# Nanobody substitutions against a YhcH/YjgK/YiaL family protein

The starting design is a 125-residue nanobody modelled against a YhcH/YjgK/YiaL family protein from Eubacteriales. All structures and outcomes here are computed, not measured.

Target sequence: MIIDKLEHASRYYSISPDLEYALRYLEEHREELAQQPLGVSKLTDRLQIKYLSYNTVEGSRKWESHLEFTDLQYMIRGAERIGFNQAQCMVNPSKQEGKDQILYDGDGDRIRVPEGYFIILFPGEVHMSKLADKETAPVQKASLKIRL

Starting nanobody: QVQLVETGGGLVQAGGSLRLSCAASGRALRLYFVAWFRQAPGTEREFVALIQPFGTTNYADSVKGRFVISRDNDKNMAYLQMNSLKSEDTAIYYCGAFEVDDDDNDDIDNQEYYWGQGTQVTVSS

Predicted complex (target, then binder):
């Protein structure tokens, strides 16, 4: 798991060509991201971007992991907390039929992801998204799913 | 839940201007997508304009360049500035609001709105 400012994105280019492409895309379009239509679009054969606008949730949501994607999330407007833990620290893993999702019971740390920051969630990392920082608040986010 | 009250409707001559207001109570409007719809007698309710929580806007083609939607979250208000009014703009105007709390449910066309009572706009020739 990586959390950093978009200004520092070049630190992570060497992880993979697809991640470099995704990070450069965010950097090049930074001033336009807030105006993009909501929903999913395909950038390459292995890269999708989803533009989201939602309210954060007080309390808890599902703990989940994915095996087929790296998830690069960028906070365009507002902030959220993202819960994180290692899969071996979780209990009751439940593979969901017909989709790339494992659900978990357990607990973890809730990390603040501020506006202008990104988080990278690698395959198998367990997370809980869309959590309120202090109280329910609006968020505008880009989610780039990088297929392995 | 959020309650919405529209004001500012009335009679105006063609070519004139009118500003509608939508006052929210019960919950903070900053959490909501806000839209204006209108309905003329014998027709279905028609989309006019939408403003997202952070200010991104969308308009029906029939009102682009003439109408401006805005919001003031500190005052819990939304507005529709209507310029260059035509007789075809005569309708009851409704303020509506909805929120999104799930990334799989971002289809703005299928959201359930909380509605105001509506305000009549009449454009005379």
């Amino acid at each position: 798991m990586i959390i950093d400012k978009l200004e520092h994105a070049s630190r992570y280019y060497s992880i993979s060509p697809d991640l470099e492409y995704a990070l450069r895309y965010l950097e090049e379009h930074r001033e336009e991201l807030a105006q993009q239509p909501l929903g999913v679009s395909k950038l390459t054969d292995r890269l999708q971007i989803k533009y989201l606008s939602y309210n954060t949730v007080e309390g808890s949501r599902k703990w989940e992991s994915h095996l087929e994607f790296t998830d690069l999330q960028y906070m365009i407007r507002g902030a959220e907390r993202i819960g994180f833990n290692q899969a071996q620290c979780m209990v009751n893993p439940s593979k969901q039929e017909g989709k790339d999702q494992i659900l978990y019971d357990g607990d973890g740390d809730r990390i603040r992801v501020p506006e202008g920051y990104f988080i990278i969630l690698f395959p198998g990392e367990v997370h809980m998204s869309k959590l309120a920082d202090k109280e329910t608040a609006p968020v505008q986010k880009a989610s780039l799913k990088i297929r392995l | 839940q959020v309650q919405l009250v529209e004001t500012g409707g009335g009679l105006v001559q063609a070519g004139g201007s009118l500003r509608l207001s939508c006052a929210a109570s019960g919950r903070a409007l900053r959490l909501y997508f806000v839209a204006w719809f209108r309905q003329a007698p014998g027709t279905e309710r028609e989309f006019v304009a939408l403003i997202q929580p952070f200010g991104t806007t969308n308009y029906a083609d029939s009102v682009k360049g003439r109408f401006v939607i805005s919001r003031d979250n500190d005052k819990n208000m939304a507005y529709l500035q209507m310029n260059s009014l035509k007789s075809e703009d005569t309708a009851i105007y409704y303020c509506g609001a909805f929120e999104v709390d799930d990334d799989d449910n971002d289809d703005i066309d299928n959201q359930e709105y909380y509605w105001g009572q509506g305000t009549q706009v009449t454009v005379s020739s």

Residues are numbered sequentially along each chain, not by an antibody scheme. In CDR1, Leu31 lies against target Asn55, Thr136 and Ala137, Phe33 meets target Leu38 and Ser53, and Arg30 pairs with target Glu135. CDR2 rests Phe54 on the target patch around Pro138. CDR3 follows the target strand from Lys50 to Asn55 and reaches target Lys130.

Each variant is compared with its parent, the best design so far.

## 1. E99L

With E99L in CDR3, predicted binding deteriorates. Glu99 hydrogen-bonds to target Asn55, which leucine only grazes. The nanobody repositions, losing the backbone hydrogen bond from Val100 to target Asn55 and the bond from Thr56 to target Ala34. The glutamate probably helps align the loop.

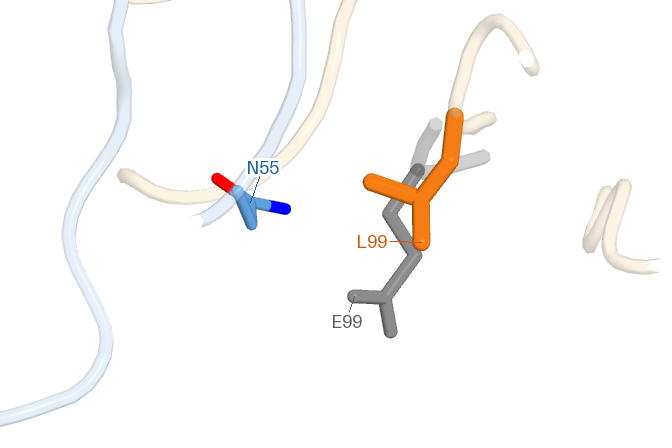
E99L beside target Asn55, with the old side chain gray, the new one orange and target residues blue. These views use one predicted model apiece and draw its polar contacts as dashes; some don't hold up in repeat predictions, and the text doesn't count them.

## 2. L31N

The binder with L31N in CDR1 is predicted to fall far below the parent. Leu31 covers target Asn55, Thr136 and Ala137, and its backbone hydrogen-bonds to that asparagine. The variant cannot be placed reliably, suggesting that a polar amide is a poor replacement for this nonpolar contact.

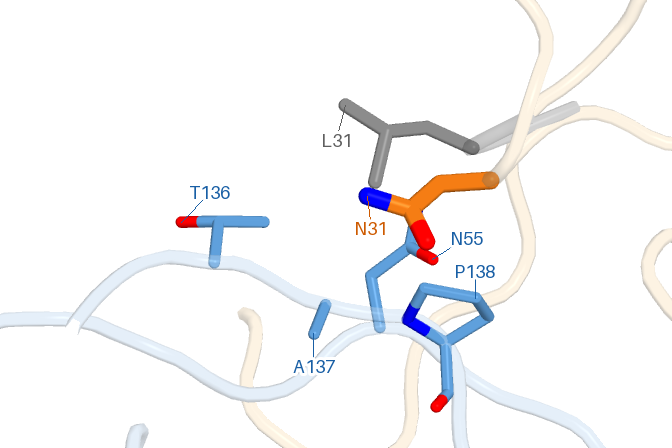
L31N laid onto the parent's pose, near target Asn55, Thr136, Ala137 and Pro138.

## 3. L31V

With L31V, the modelled association weakens sharply. Valine keeps the backbone bond and the contact with target Asn55 but does not reach target Thr136 or Ala137. Hydrophobicity alone seems insufficient here: leucine's length matters too.

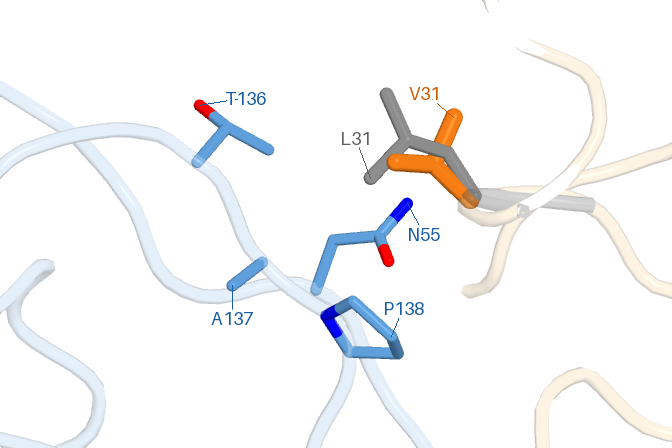
L31V with target Asn55, Thr136, Ala137 and Pro138.

## 4. D102E

D102E in CDR3 leaves predicted binding about level. Asp102 only brushes target Lys130, whereas the longer glutamate lies against it and forms a salt bridge with target Arg61. Binder Asn105 gains contacts, but Val100 and Asp103 lose packing, so the changes may cancel. The parent stays.

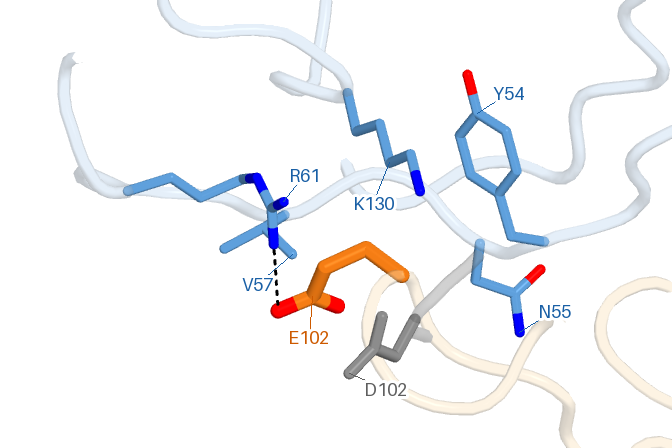
D102E among target Tyr54, Asn55, Val57, Arg61 and Lys130.

## 5. D106L

The binder with D106L in CDR3 is predicted to outbind the parent. Asp106 skims target Gly39 and Lys50, leucine just reaches target Leu38, and binder Asp103 loses its packing against target Lys130. These contacts do not explain the gain, though removing a charge beside a nonpolar surface may help. D106L is carried forward.

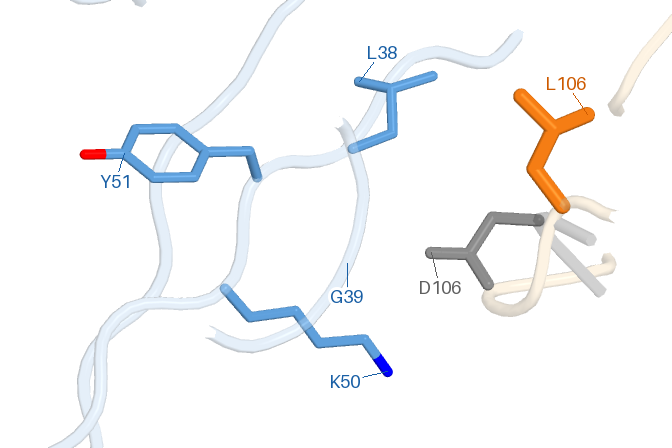
D106L near target Leu38, Gly39, Lys50 and Tyr51.

## 6. D101L

With D101L in CDR3, computed binding improves. Asp101 has only glancing contact with target Asn55, Val57 and Arg61. Leucine settles against target Asn55, as does binder Glu99, and this closer fit probably accounts for the gain. D101L joins D106L in the parent.

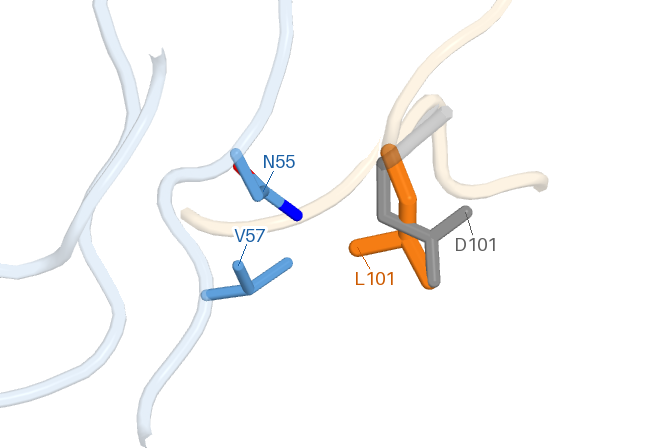
D101L beside target Asn55 and Val57.

## 7. F33H

F33H in CDR1 lowers predicted binding. Phe33 spans target Leu38 and Ser53. Histidine stays against the serine and hydrogen-bonds to it, but leaves the leucine. The lost hydrophobic contact seems to outweigh both that bond and a new salt bridge from binder Asp103 to target Lys50.

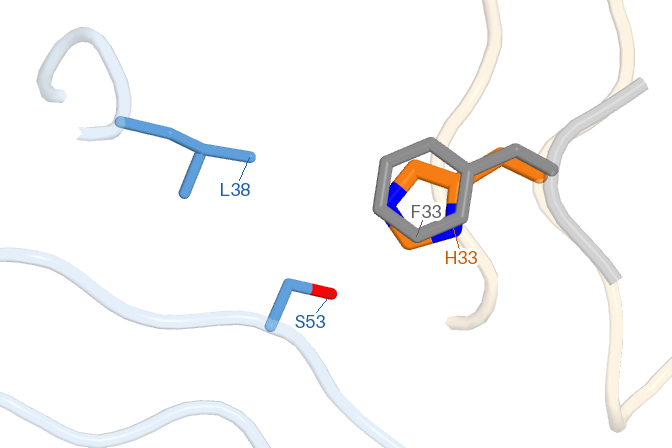
F33H with target Leu38 and Ser53.

## 8. L101F

The binder with L101F is expected to roughly match the parent. The ring keeps leucine's contact with target Asn55 and extends to target Val57, while binder Glu99 loses its packing against the asparagine. Either hydrophobic side chain appears to fit, and Leu101 stays.

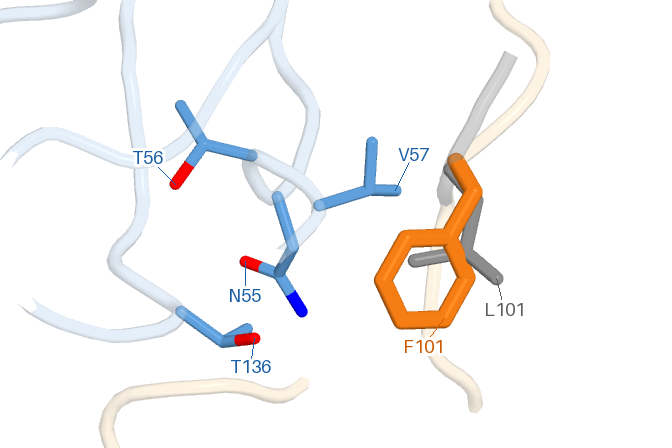
L101F near target Asn55, Thr56, Val57 and Thr136.

## 9. L31S, D102Y and D104Q

With L31S, D102Y and D104Q together, the modelled association deteriorates greatly, and no dependable binding mode emerges. Besides shrinking Leu31, the substitutions remove the charges that pair Asp102 with target Arg61 and Asp104 with target Lys50 and Lys130. The earlier losses at position 31 make serine a suspect, but this variant cannot apportion the blame.

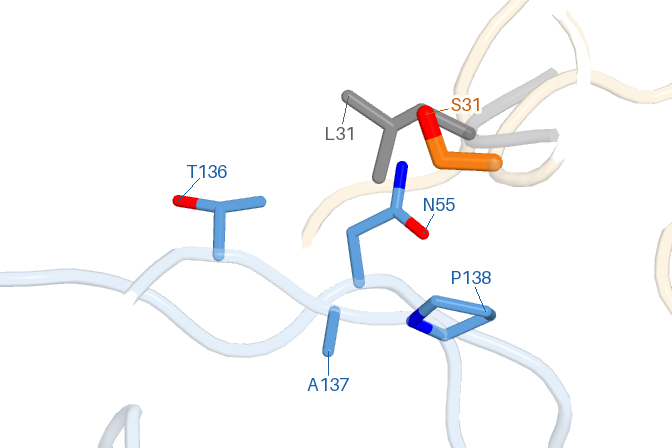
L31S with target Asn55, Thr136, Ala137 and Pro138.

## 10. F54Q

F54Q in CDR2 sends predicted binding far down. Phe54 lies across target Arg77, Pro138, Val139 and Gln140, and with glutamine the nanobody's placement becomes uncertain. A flat ring can cover proline, valine and the aliphatic parts of long polar side chains, which a flexible amide probably does poorly.

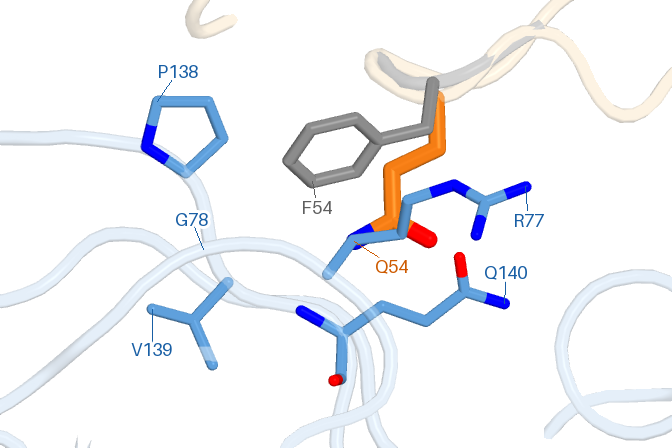
F54Q laid onto the parent's pose, near target Arg77, Gly78, Pro138, Val139 and Gln140.

## 11. F33H, T56V and V100L

The binder with F33H, T56V and V100L is predicted to outbind the parent. His33 now keeps phenylalanine's contact with target Leu38 and hydrogen-bonds to the backbone of target Ser53. In CDR2, Val56 trades threonine's bond to the target Ala34 backbone for contact with target Gln35. In CDR3, Leu100 gives up valine's contacts with target Tyr54 and Asn55 to lie on target Leu52 and Ser53.

Nearby, binder Gln52 bonds to the target Gln36 backbone, the Asp103 backbone bonds to target Lys50, and Leu106 meets target Gly39. Arg30 loses its salt bridge to target Glu135. No single substitution can take the credit, but since F33H alone is unfavorable, histidine's effect may depend on its neighbors. All three are carried forward.

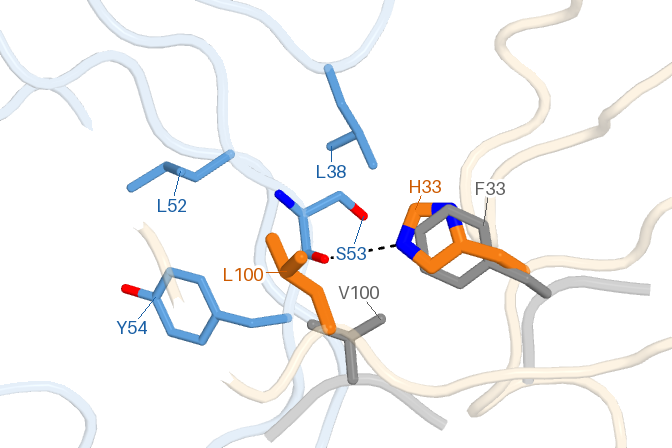
V100L and F33H with target Leu38, Leu52, Ser53 and Tyr54.

## 12. E99M, L100T and L106S

With E99M, L100T and L106S in CDR3, computed binding drops steeply. Met99 touches target Asn55 without glutamate's hydrogen bond. Thr100 moves from target Leu52 and Ser53 to Tyr54. Leu106, by now seated on target Gly39, Lys50 and Leu52, gives way to a serine that only skirts target Arg61 and Lys130. The nanobody changes position and His33 leaves target Leu38. Lost hydrophobic packing is a likely cause, though the three effects are not separable.

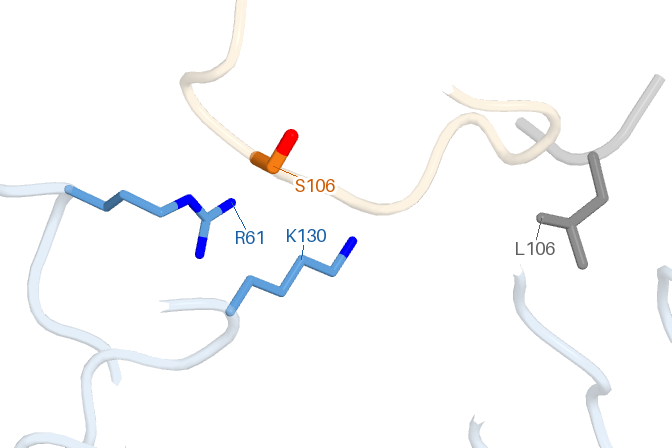
L106S near target Arg61 and Lys130, with the parent laid onto the variant's pose.

## 13. L106G

L106G causes a large fall in predicted binding. Glycine leaves target Gly39, Lys50 and Leu52, and scarcely reaches target Leu38. The nanobody moves, breaking His33's contacts and Gln52's hydrogen bond. Salt bridges form to target Glu135 and Arg61 but do not compensate. Leucine appears to brace the interface, and glycine's flexibility may add to the cost.

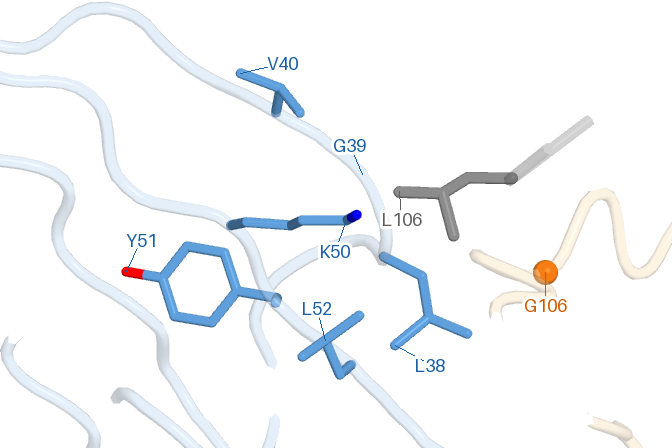
L106G with target Leu38, Gly39, Val40, Lys50, Tyr51 and Leu52.

## 14. L100T

The binder with L100T alone is predicted to underperform the parent by a wide margin. Threonine leaves target Leu52 and Ser53 and, like the original valine, contacts target Tyr54 and makes a backbone bond with target Asn55. Binder Gln52 and Asp103 lose hydrogen bonds, and Leu106 comes off target Leu52. This parent's arrangement seems to depend on the longer, nonpolar side chain.

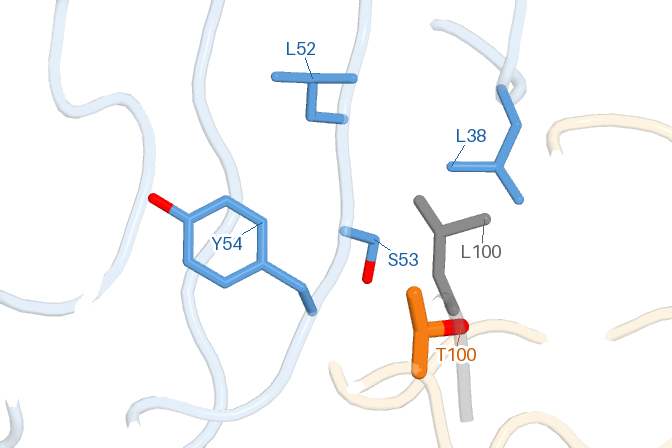
L100T with target Leu38, Leu52, Ser53 and Tyr54.

## 15. D103E

With D103E in CDR3, the modelled association holds about steady. Glutamate reproduces aspartate's backbone bond to target Lys50, contact with target Leu52 and salt bridge with target Lys130. The site appears to accept either acid, and Asp103 stays.

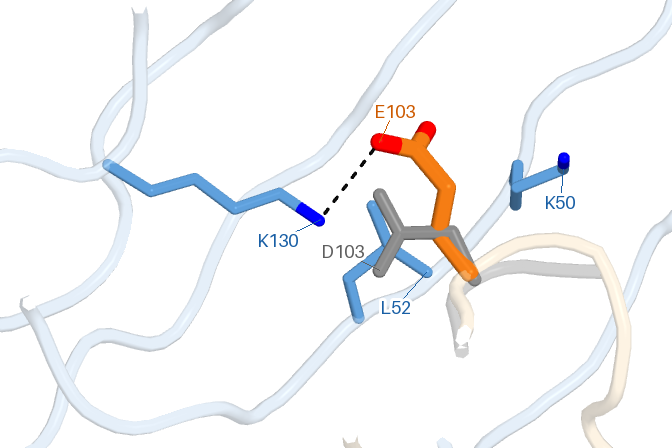
D103E with target Lys50, Leu52 and Lys130.

## What the target favors

The best design is variant 11, carrying F33H, T56V, V100L, D101L and D106L. It has a confidently modelled interface and is predicted to bind far better than the starting nanobody.

Final sequence: QVQLVETGGGLVQAGGSLRLSCAASGRALRLYHVAWFRQAPGTEREFVALIQPFGVTNYADSVKGRFVISRDNDKNMAYLQMNSLKSEDTAIYYCGAFELLDDDNLDIDNQEYYWGQGTQVTVSS

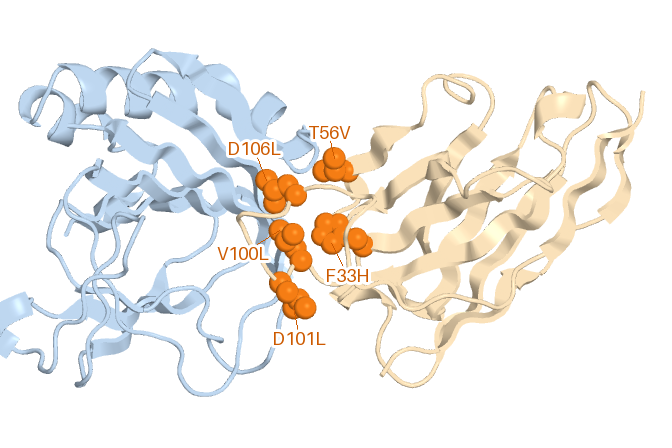
The final complex, with the target pale blue, the binder pale orange and the side chains that differ from the start as orange spheres.

The predictions favor large nonpolar side chains at four binder positions: Leu31 against target Asn55 and Thr136, Phe54 over the target Pro138 patch, and Leu100 and Leu106 around target Leu52. Position 101 does better with leucine or phenylalanine than with aspartate, although it is not a main contact in the final model. His33 is favored only in the company of Val56 and Leu100, where it keeps contact with target Leu38.

Around this core, the models favor a hydrogen-bonding side chain, Glu99, facing target Asn55. Either acid at 103 pairs with target Lys130, and Asp104, never changed alone, pairs with target Lys50.

The substitutions to avoid are those that shrink the four nonpolar anchors or make them polar. In these predictions, extra salt bridges and hydrogen bonds do not make up for lost packing.